A surface of exposed aromatic rings, arginines and open backbone edges poses a mixed chemical problem: a binder has to cover greasy side chains without leaving the polar groups between them unpartnered. Human neurotrophin-4 presented such a site, built from strands and loops, to a 66-residue minibinder that met it with two helices.

The target sequence: GVSETAPASRRGELAVCDAVSGWVTDRRTAVDLRGREVEVLGEVPAAGGSPLRQYFFETRCKADNAEEGGPGAGGGGCRGVDRRHWVSECKAKQSYVRALTADAQGRVGWRWIRIDTACVCTLLSRTGRA

The starting binder: GEELFLELFERAFSHLFRQFLFQLEQAGGDGRAKRELLRKYIALMREQFRDIAEDFEENEDFFFSQ

Folding the sequences together gives this model.
Amino acid sequence: GVSETAPASRRGELAVCDAVSGWVTDRRTAVDLRGREVEVLGEVPAAGGSPLRQYFFETRCKADNAEEGGPGAGGGGCRGVDRRHWVSECKAKQSYVRALTADAQGRVGWRWIRIDTACVCTLLSRTGRA
Amino acid sequence: GEELFLELFERAFSHLFRQFLFQLEQAGGDGRAKRELLRKYIALMREQFRDIAEDFEENEDFFFSQ
């Protein structure tokens, strides 16, 4: 079967937020730079016949089962943060990429769309969160 | 401002290059398939450069307002 054993060479290093990266091959809708919902096309026309598939490499926070597994998951606290002094949260960060899309009128064009590109730790001082 | 445009420009080409590398990996050791993919992605990069330049010219107010 497929092996997904955690690398042993990662001893002593822990990410403050757990992220999952992968190719998203079935994105059908997205939000463009102006906040409008657009349809994402599955293929891009290409010279020489066969089209290119439109894939997106995304990085998001690992699923929110952190309540039992401790900090690091999306929506949960950041690993290694002193909870007496800080409120922390692992949150998705989004960025824009250029994608072939269709607007509400069916007009096809390249547009900027938002995709998930990181899972980052945000901190708030507890003096601000009494 | 101009930082937003530069970031978007860089991301568009980084993303496109990453897609290219991914599809090259899927092609395995087939040299002809890899050469065809290269031609397609070079053409796509030219198209993207032109498109983004036109988009910038048409939407300067947006990019420089934020």

The structures and effects on binding described here are a prediction model's guesses, presumably sensible ones, and none was measured. Each round altered the running best, and changes were carried forward only where stated.

Round one put leucine in place of Glu47, on the binder's second helix, and ranked slightly higher. The glutamate had hydrogen-bonded to the target's Trp110, whereas leucine lay against that ring. A nonpolar neighbor may have suited the broad indole a little better than a charged one. This design became the running best.

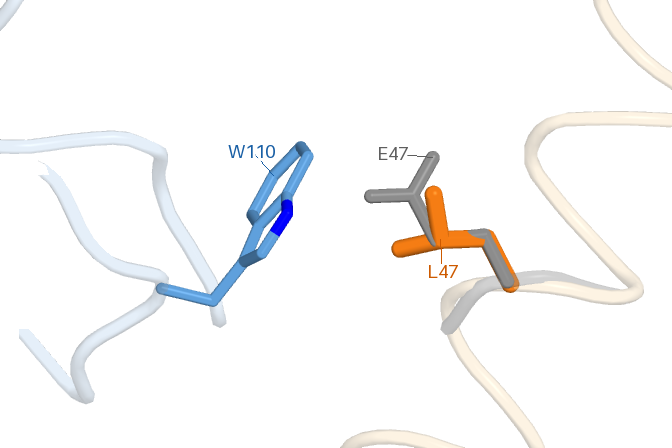
Leucine in place of Glu47 beside target Trp110, with the old side chain gray, the new one orange and the target blue. In every panel, a dashed line is a polar contact in that particular model; the text goes by what most predictions agree on, which may be fewer bonds.

Leucine in place of Phe22, on the first helix, was expected to hurt in round two. Both side chains touched the target's Trp23 and Tyr55, but contacts shifted elsewhere, and the binder's Leu47 and Gln48 came away from target Trp110 and Arg98. The smaller residue may have changed how the helices sat.

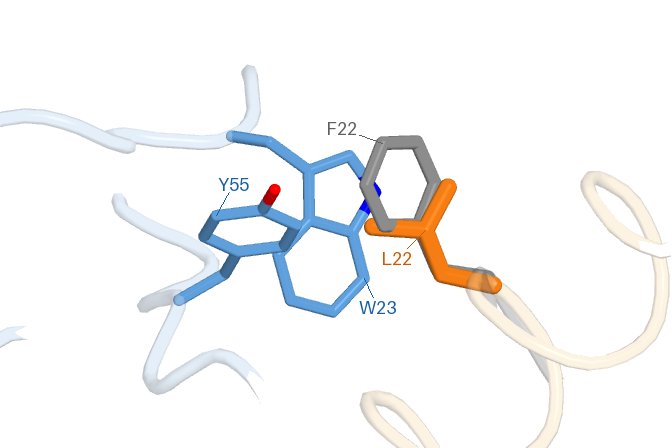
Leucine in place of Phe22, with target Trp23 and Tyr55.

Round three tried glutamine in place of Helix-one residue His15, and the ranking hardly moved. Histidine had hydrogen-bonded to the target's Tyr55 backbone and touched Phe56 and Val97. Glutamine kept Val97 and bonded to the Phe57 backbone instead, apparently an even trade.

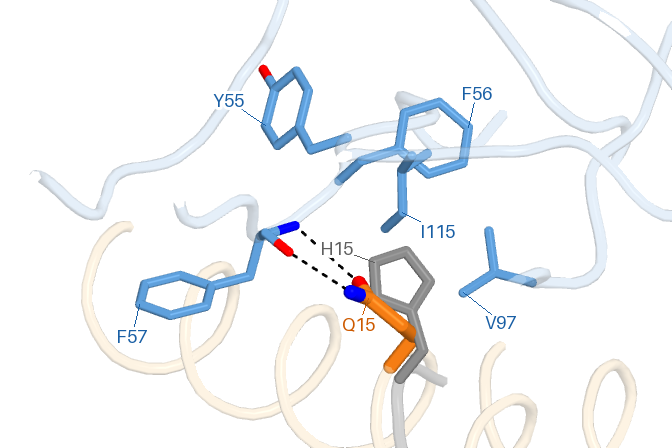
Glutamine in place of His15, near target Tyr55, Phe56, Phe57 and Val97.

In round four, methionine in place of Tyr41 and alanine in place of Ser65, both on the second helix, ranked far lower. Tyrosine had rested on the target's Leu52, while methionine found no lasting partner, and position 65 had none before or after. Losing the ring may have mattered, but neither change was tested alone.

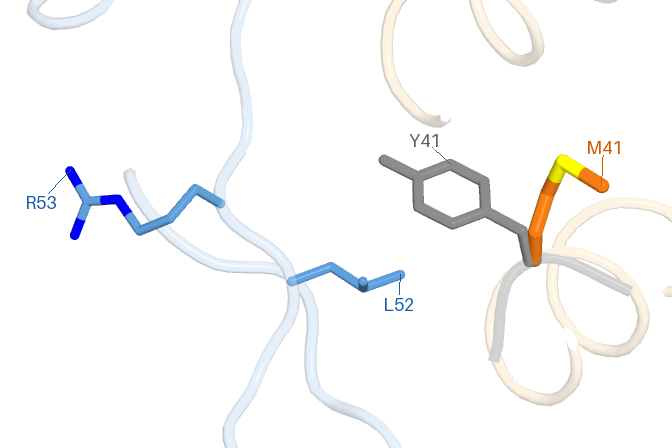
Methionine in place of Tyr41, with target Leu52 and Arg53.

Alanine in place of Lys40, on the second helix, was predicted to diminish binding in round five. Lysine had stretched along a target loop, touching Ala46 and Leu52 and hydrogen-bonding to the side chain and backbone of Ser50. Alanine reached only Leu52, and the binder's Gln19 and Tyr41 also lost packing, so the cost may have arisen partly elsewhere.

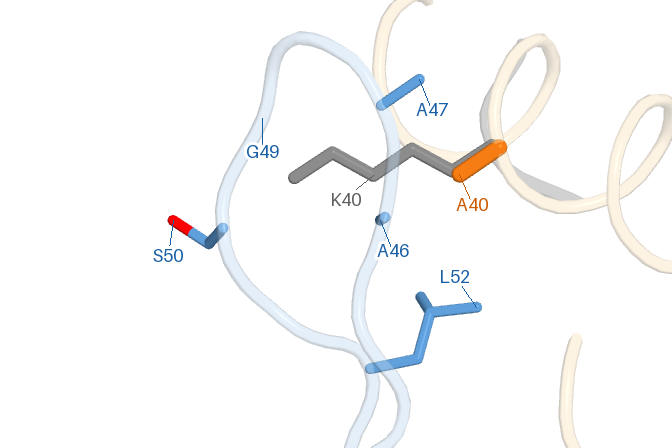
Alanine in place of Lys40, by target Ala46, Ser50 and Leu52.

The calculation disfavored round six, which combined histidine in place of Arg11 on the first helix with glutamine in place of Asp55 on the second. Arginine had leaned on the target's Ser95, which histidine only grazed. Aspartate had formed a salt bridge with target Arg98 and a hydrogen bond to Trp112; glutamine hydrogen-bonded to Arg98 and the Trp110 backbone. Giving up the charge pair was a plausible cost, though inseparable from the other change.

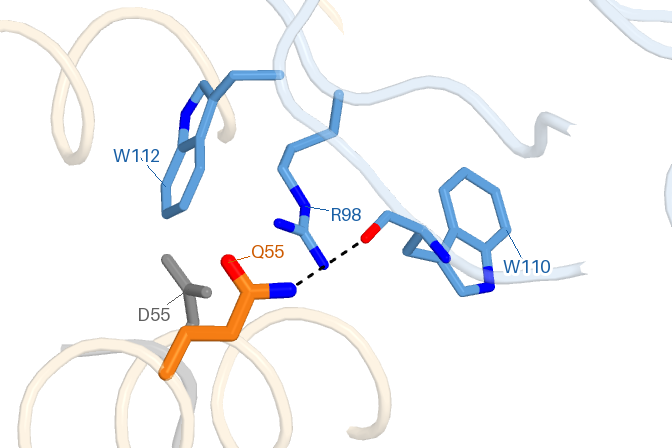
Glutamine in place of Asp55, among target Arg98, Trp110 and Trp112.

Round seven, asparagine in place of Arg11, was predicted to boost binding. Packing against the target's Ser95 gave way to a hydrogen bond with the Tyr96 backbone. A short, neutral amide probably fitted this strand better than a long, flexible cation. The change joined Leu47 in the running best.

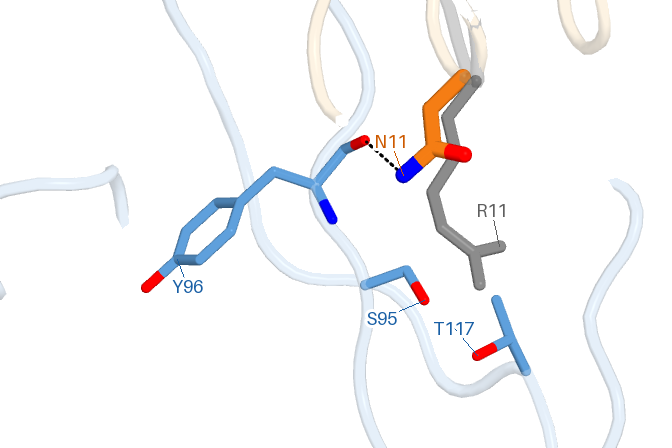
Asparagine in place of Arg11, with target Ser95, Tyr96 and Thr117.

Histidine in place of Gln23, on the first helix, ranked about level in round eight. It preserved glutamine's hydrogen bond to the target's Arg53 backbone, suggesting that either polar side chain could do that job. The binder's Lys40 and Tyr41 slipped off target Leu52 without evident cost.

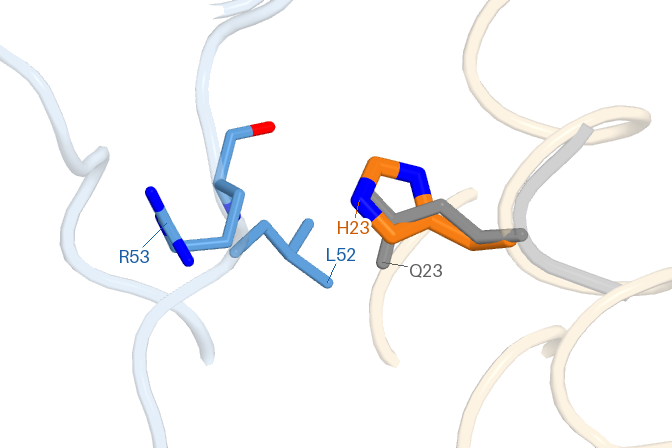
Histidine in place of Gln23, beside target Leu52 and Arg53.

Round nine paired methionine in place of Gln23 with arginine in place of Glu57, and was predicted to be tolerated, without gain. Methionine exchanged the bond to the target's Arg53 backbone for packing on Tyr55, perhaps a balanced swap. Binder position 57, on the second helix, engaged the target in neither form.

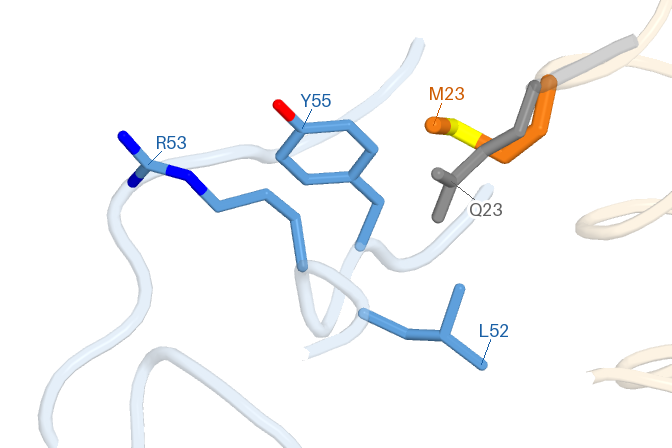
Methionine in place of Gln23, near target Leu52, Arg53 and Tyr55.

Alanine in place of Lys40 returned in round ten and left the ranking about where it was. Again the target's Ala46 and Ser50 were released and Leu52 retained, so the local contacts did not explain the milder result. As in round nine, the binder's Asn11 lost its bond to target Tyr96, a warning against crediting that bond alone for asparagine's benefit.

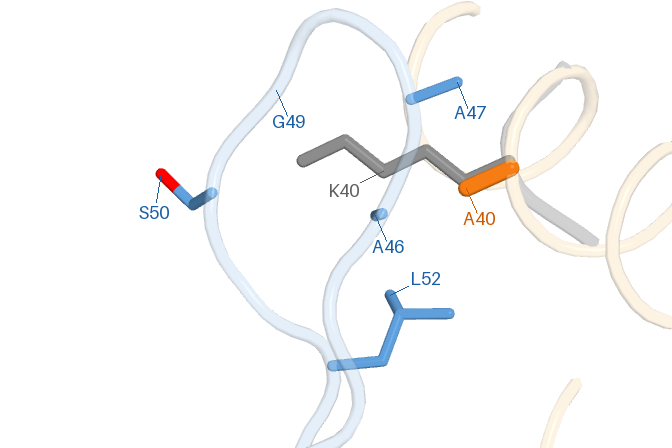
Alanine in place of Lys40, with target Ala46, Ala47, Gly49, Ser50 and Leu52.

Round eleven put leucine in place of Gln19 and tyrosine in place of Gln23, a turn apart on the first helix, and ranked higher. Leucine stayed against the target's Trp23 but gave up glutamine's bond to the Tyr55 backbone. Tyrosine kept the bond to the target's Arg53 backbone while also covering Leu52 and Tyr55, uniting what histidine and methionine had offered separately. Better burial of this greasy patch was a likely reason, though the credit belonged to the pair. Both changes entered the running best.

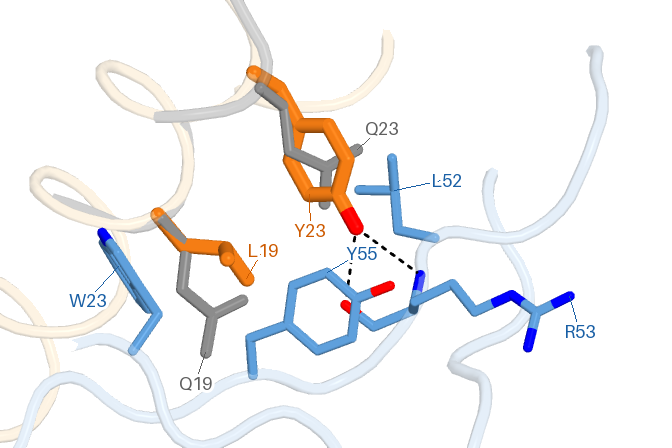
Leucine in place of Gln19 and tyrosine in place of Gln23, with target Trp23, Leu52, Arg53 and Tyr55.

On this new background, round twelve tested alanine in place of Lys40 and produced no appreciable change in rank. Lysine had touched the target's Ala46, Gly49 and Leu52 and bonded to Ser50, whereas alanine merely brushed Ala46 and Ala47. Such bonds may be worth little when flexible partners must be immobilized to form them.

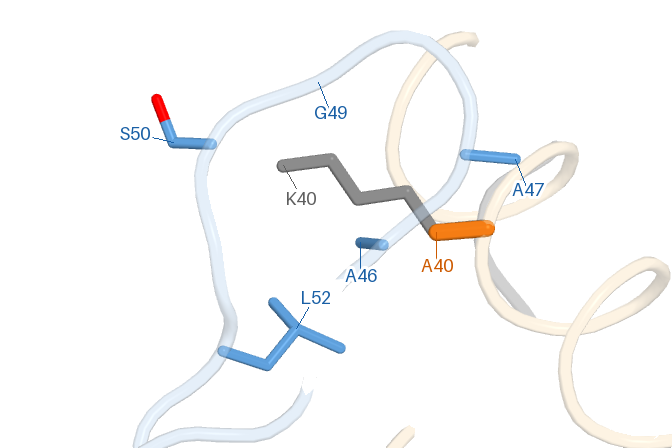
Alanine in place of Lys40, alongside target Ala46, Ala47, Ser50 and Leu52.

Glutamate in place of Phe62, near the end of the second helix, was predicted to be damaging in round thirteen. The ring had lain against the target's Leu33 and Arg34, and glutamate replaced that packing with a salt bridge to Arg34. A charge pair competing with water apparently could not repay the lost nonpolar contact.

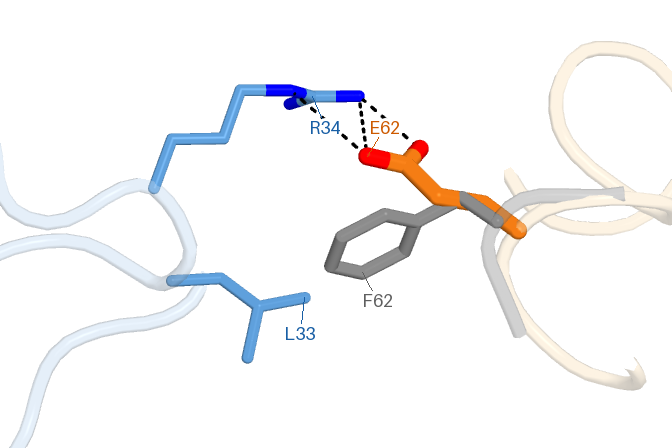
Glutamate in place of Phe62, with target Leu33 and Arg34.

Round fourteen, arginine in place of Glu54 on the second helix, was computed to be about neutral. Neither residue held on to the target, which probably explained why even a charge reversal mattered so little.

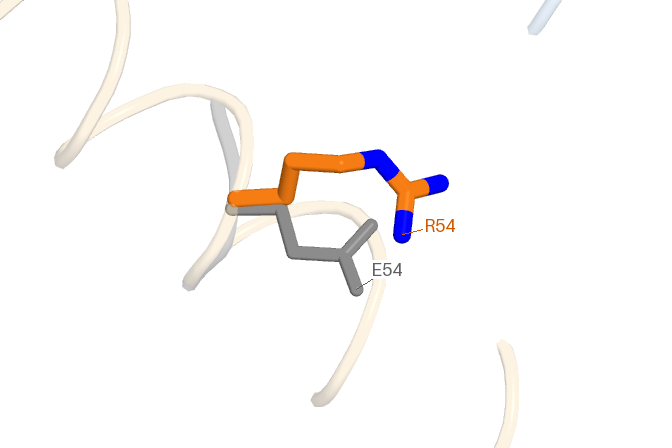
Arginine in place of Glu54, with no target residue near enough to draw.

Asparagine in place of His15, together with arginine in place of Phe49 on the second helix, was strongly disfavored in round fifteen. Asparagine retained the target's Phe56 and Val97 and added a bond to the Tyr55 backbone, while position 49 had no stable target contact either way. The binder's Leu47 and Ile52, however, left target Trp110 and Trp112. Arginine might have disturbed the binder's own packing, but its effect was not isolated.

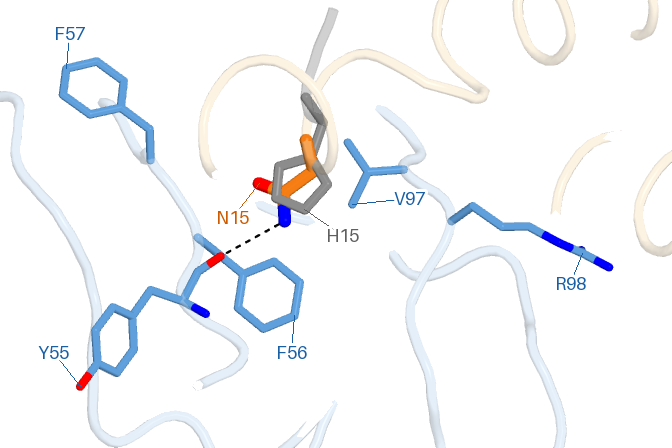
Asparagine in place of His15, near target Tyr55, Phe56, Phe57, Val97 and Arg98.

Round sixteen brought lysine in place of Phe20, on the first helix, and methionine in place of Tyr41, and ranked lower. Neither original ring was in steady contact with the target at this stage. Lysine stayed clear, methionine skimmed target Leu52, and the binder's Tyr23 lost its hold on that leucine. Either ring may have supported the interface from behind.

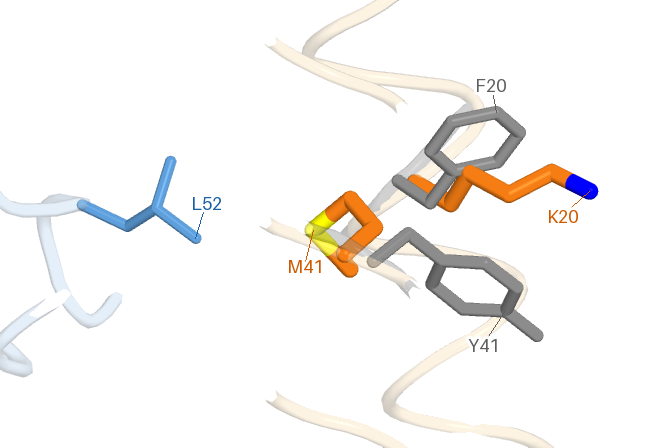
Methionine in place of Tyr41 and lysine in place of Phe20, with target Leu52.

Leucine in place of Phe22 came up again in round seventeen and ranked much the same as the running best. Packing on the target's Trp23 and Tyr55 persisted, this time without the distant losses of round two. The binder's neighboring Leu19 and Tyr23 may have made the ring more dispensable.

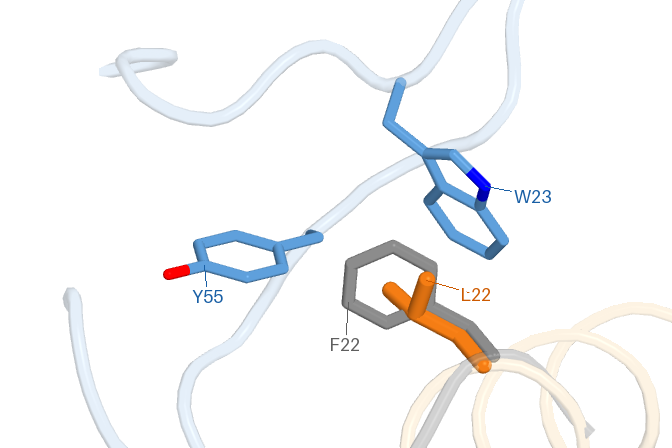
Leucine in place of Phe22, beside target Trp23 and Tyr55.

In round eighteen, tyrosine in place of Phe63, on the second helix, was expected neither to help nor to hurt. Contact with the target's Leu33 gave way to a hydrogen bond with Trp112, while the binder's Asp55 lost its salt bridge to target Arg98. Gains and losses seemingly cancelled.

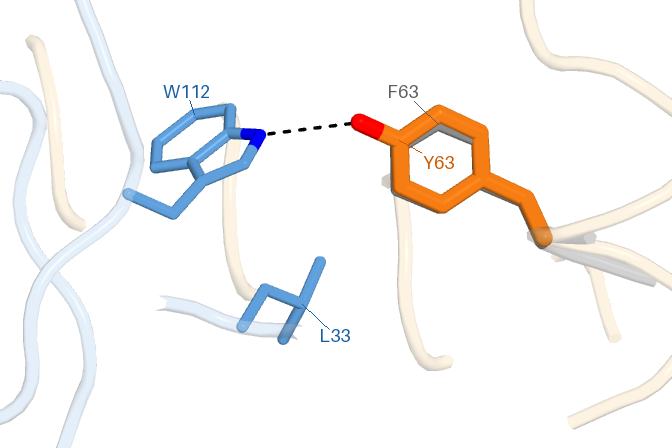
Tyrosine in place of Phe63, with target Leu33 and Trp112.

The best design overall was that of round eleven, carrying Asn11, Leu19, Tyr23 and Leu47. It ranked far higher than the start, and its interface was predicted with confidence.

Its sequence: GEELFLELFENAFSHLFRLFLFYLEQAGGDGRAKRELLRKYIALMRLQFRDIAEDFEENEDFFFSQ

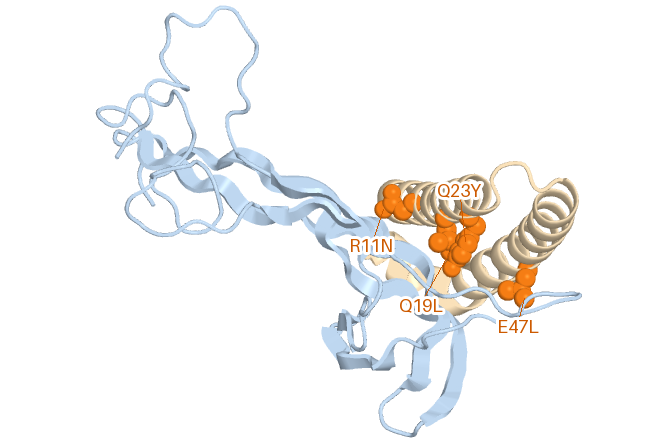
The whole final complex, with the target pale blue, the binder pale orange and side chains that differ from the start as orange spheres.

The predictions favored a binder that covered the target's aromatic residues while pairing with nearby backbone. On the first helix, that meant a short amide at position 11 by target Tyr96, and leucine at 19 together with tyrosine at 23 over target Trp23, Leu52 and Tyr55. Histidine or glutamine served at 15, and phenylalanine was the safer choice at 22. The binder's Leu8, Ala12 and Arg18 also lay on target rings, but were never varied.

On the second helix, the calculation slightly preferred leucine at 47 against target Trp110, and plainly preferred phenylalanine to glutamate at 62 against target Leu33 and Arg34. The best design kept aspartates at 51 and 55 facing target Arg98, whereas its Lys40 had become dispensable despite its loop contacts. The predictions argued against trading nonpolar cover for a salt bridge at 62. Less firmly, since the evidence came from paired changes, they also argued against neutralizing the binder's Asp55 or removing its rings at 20, 41 and 49, even where those made no lasting contact with the target.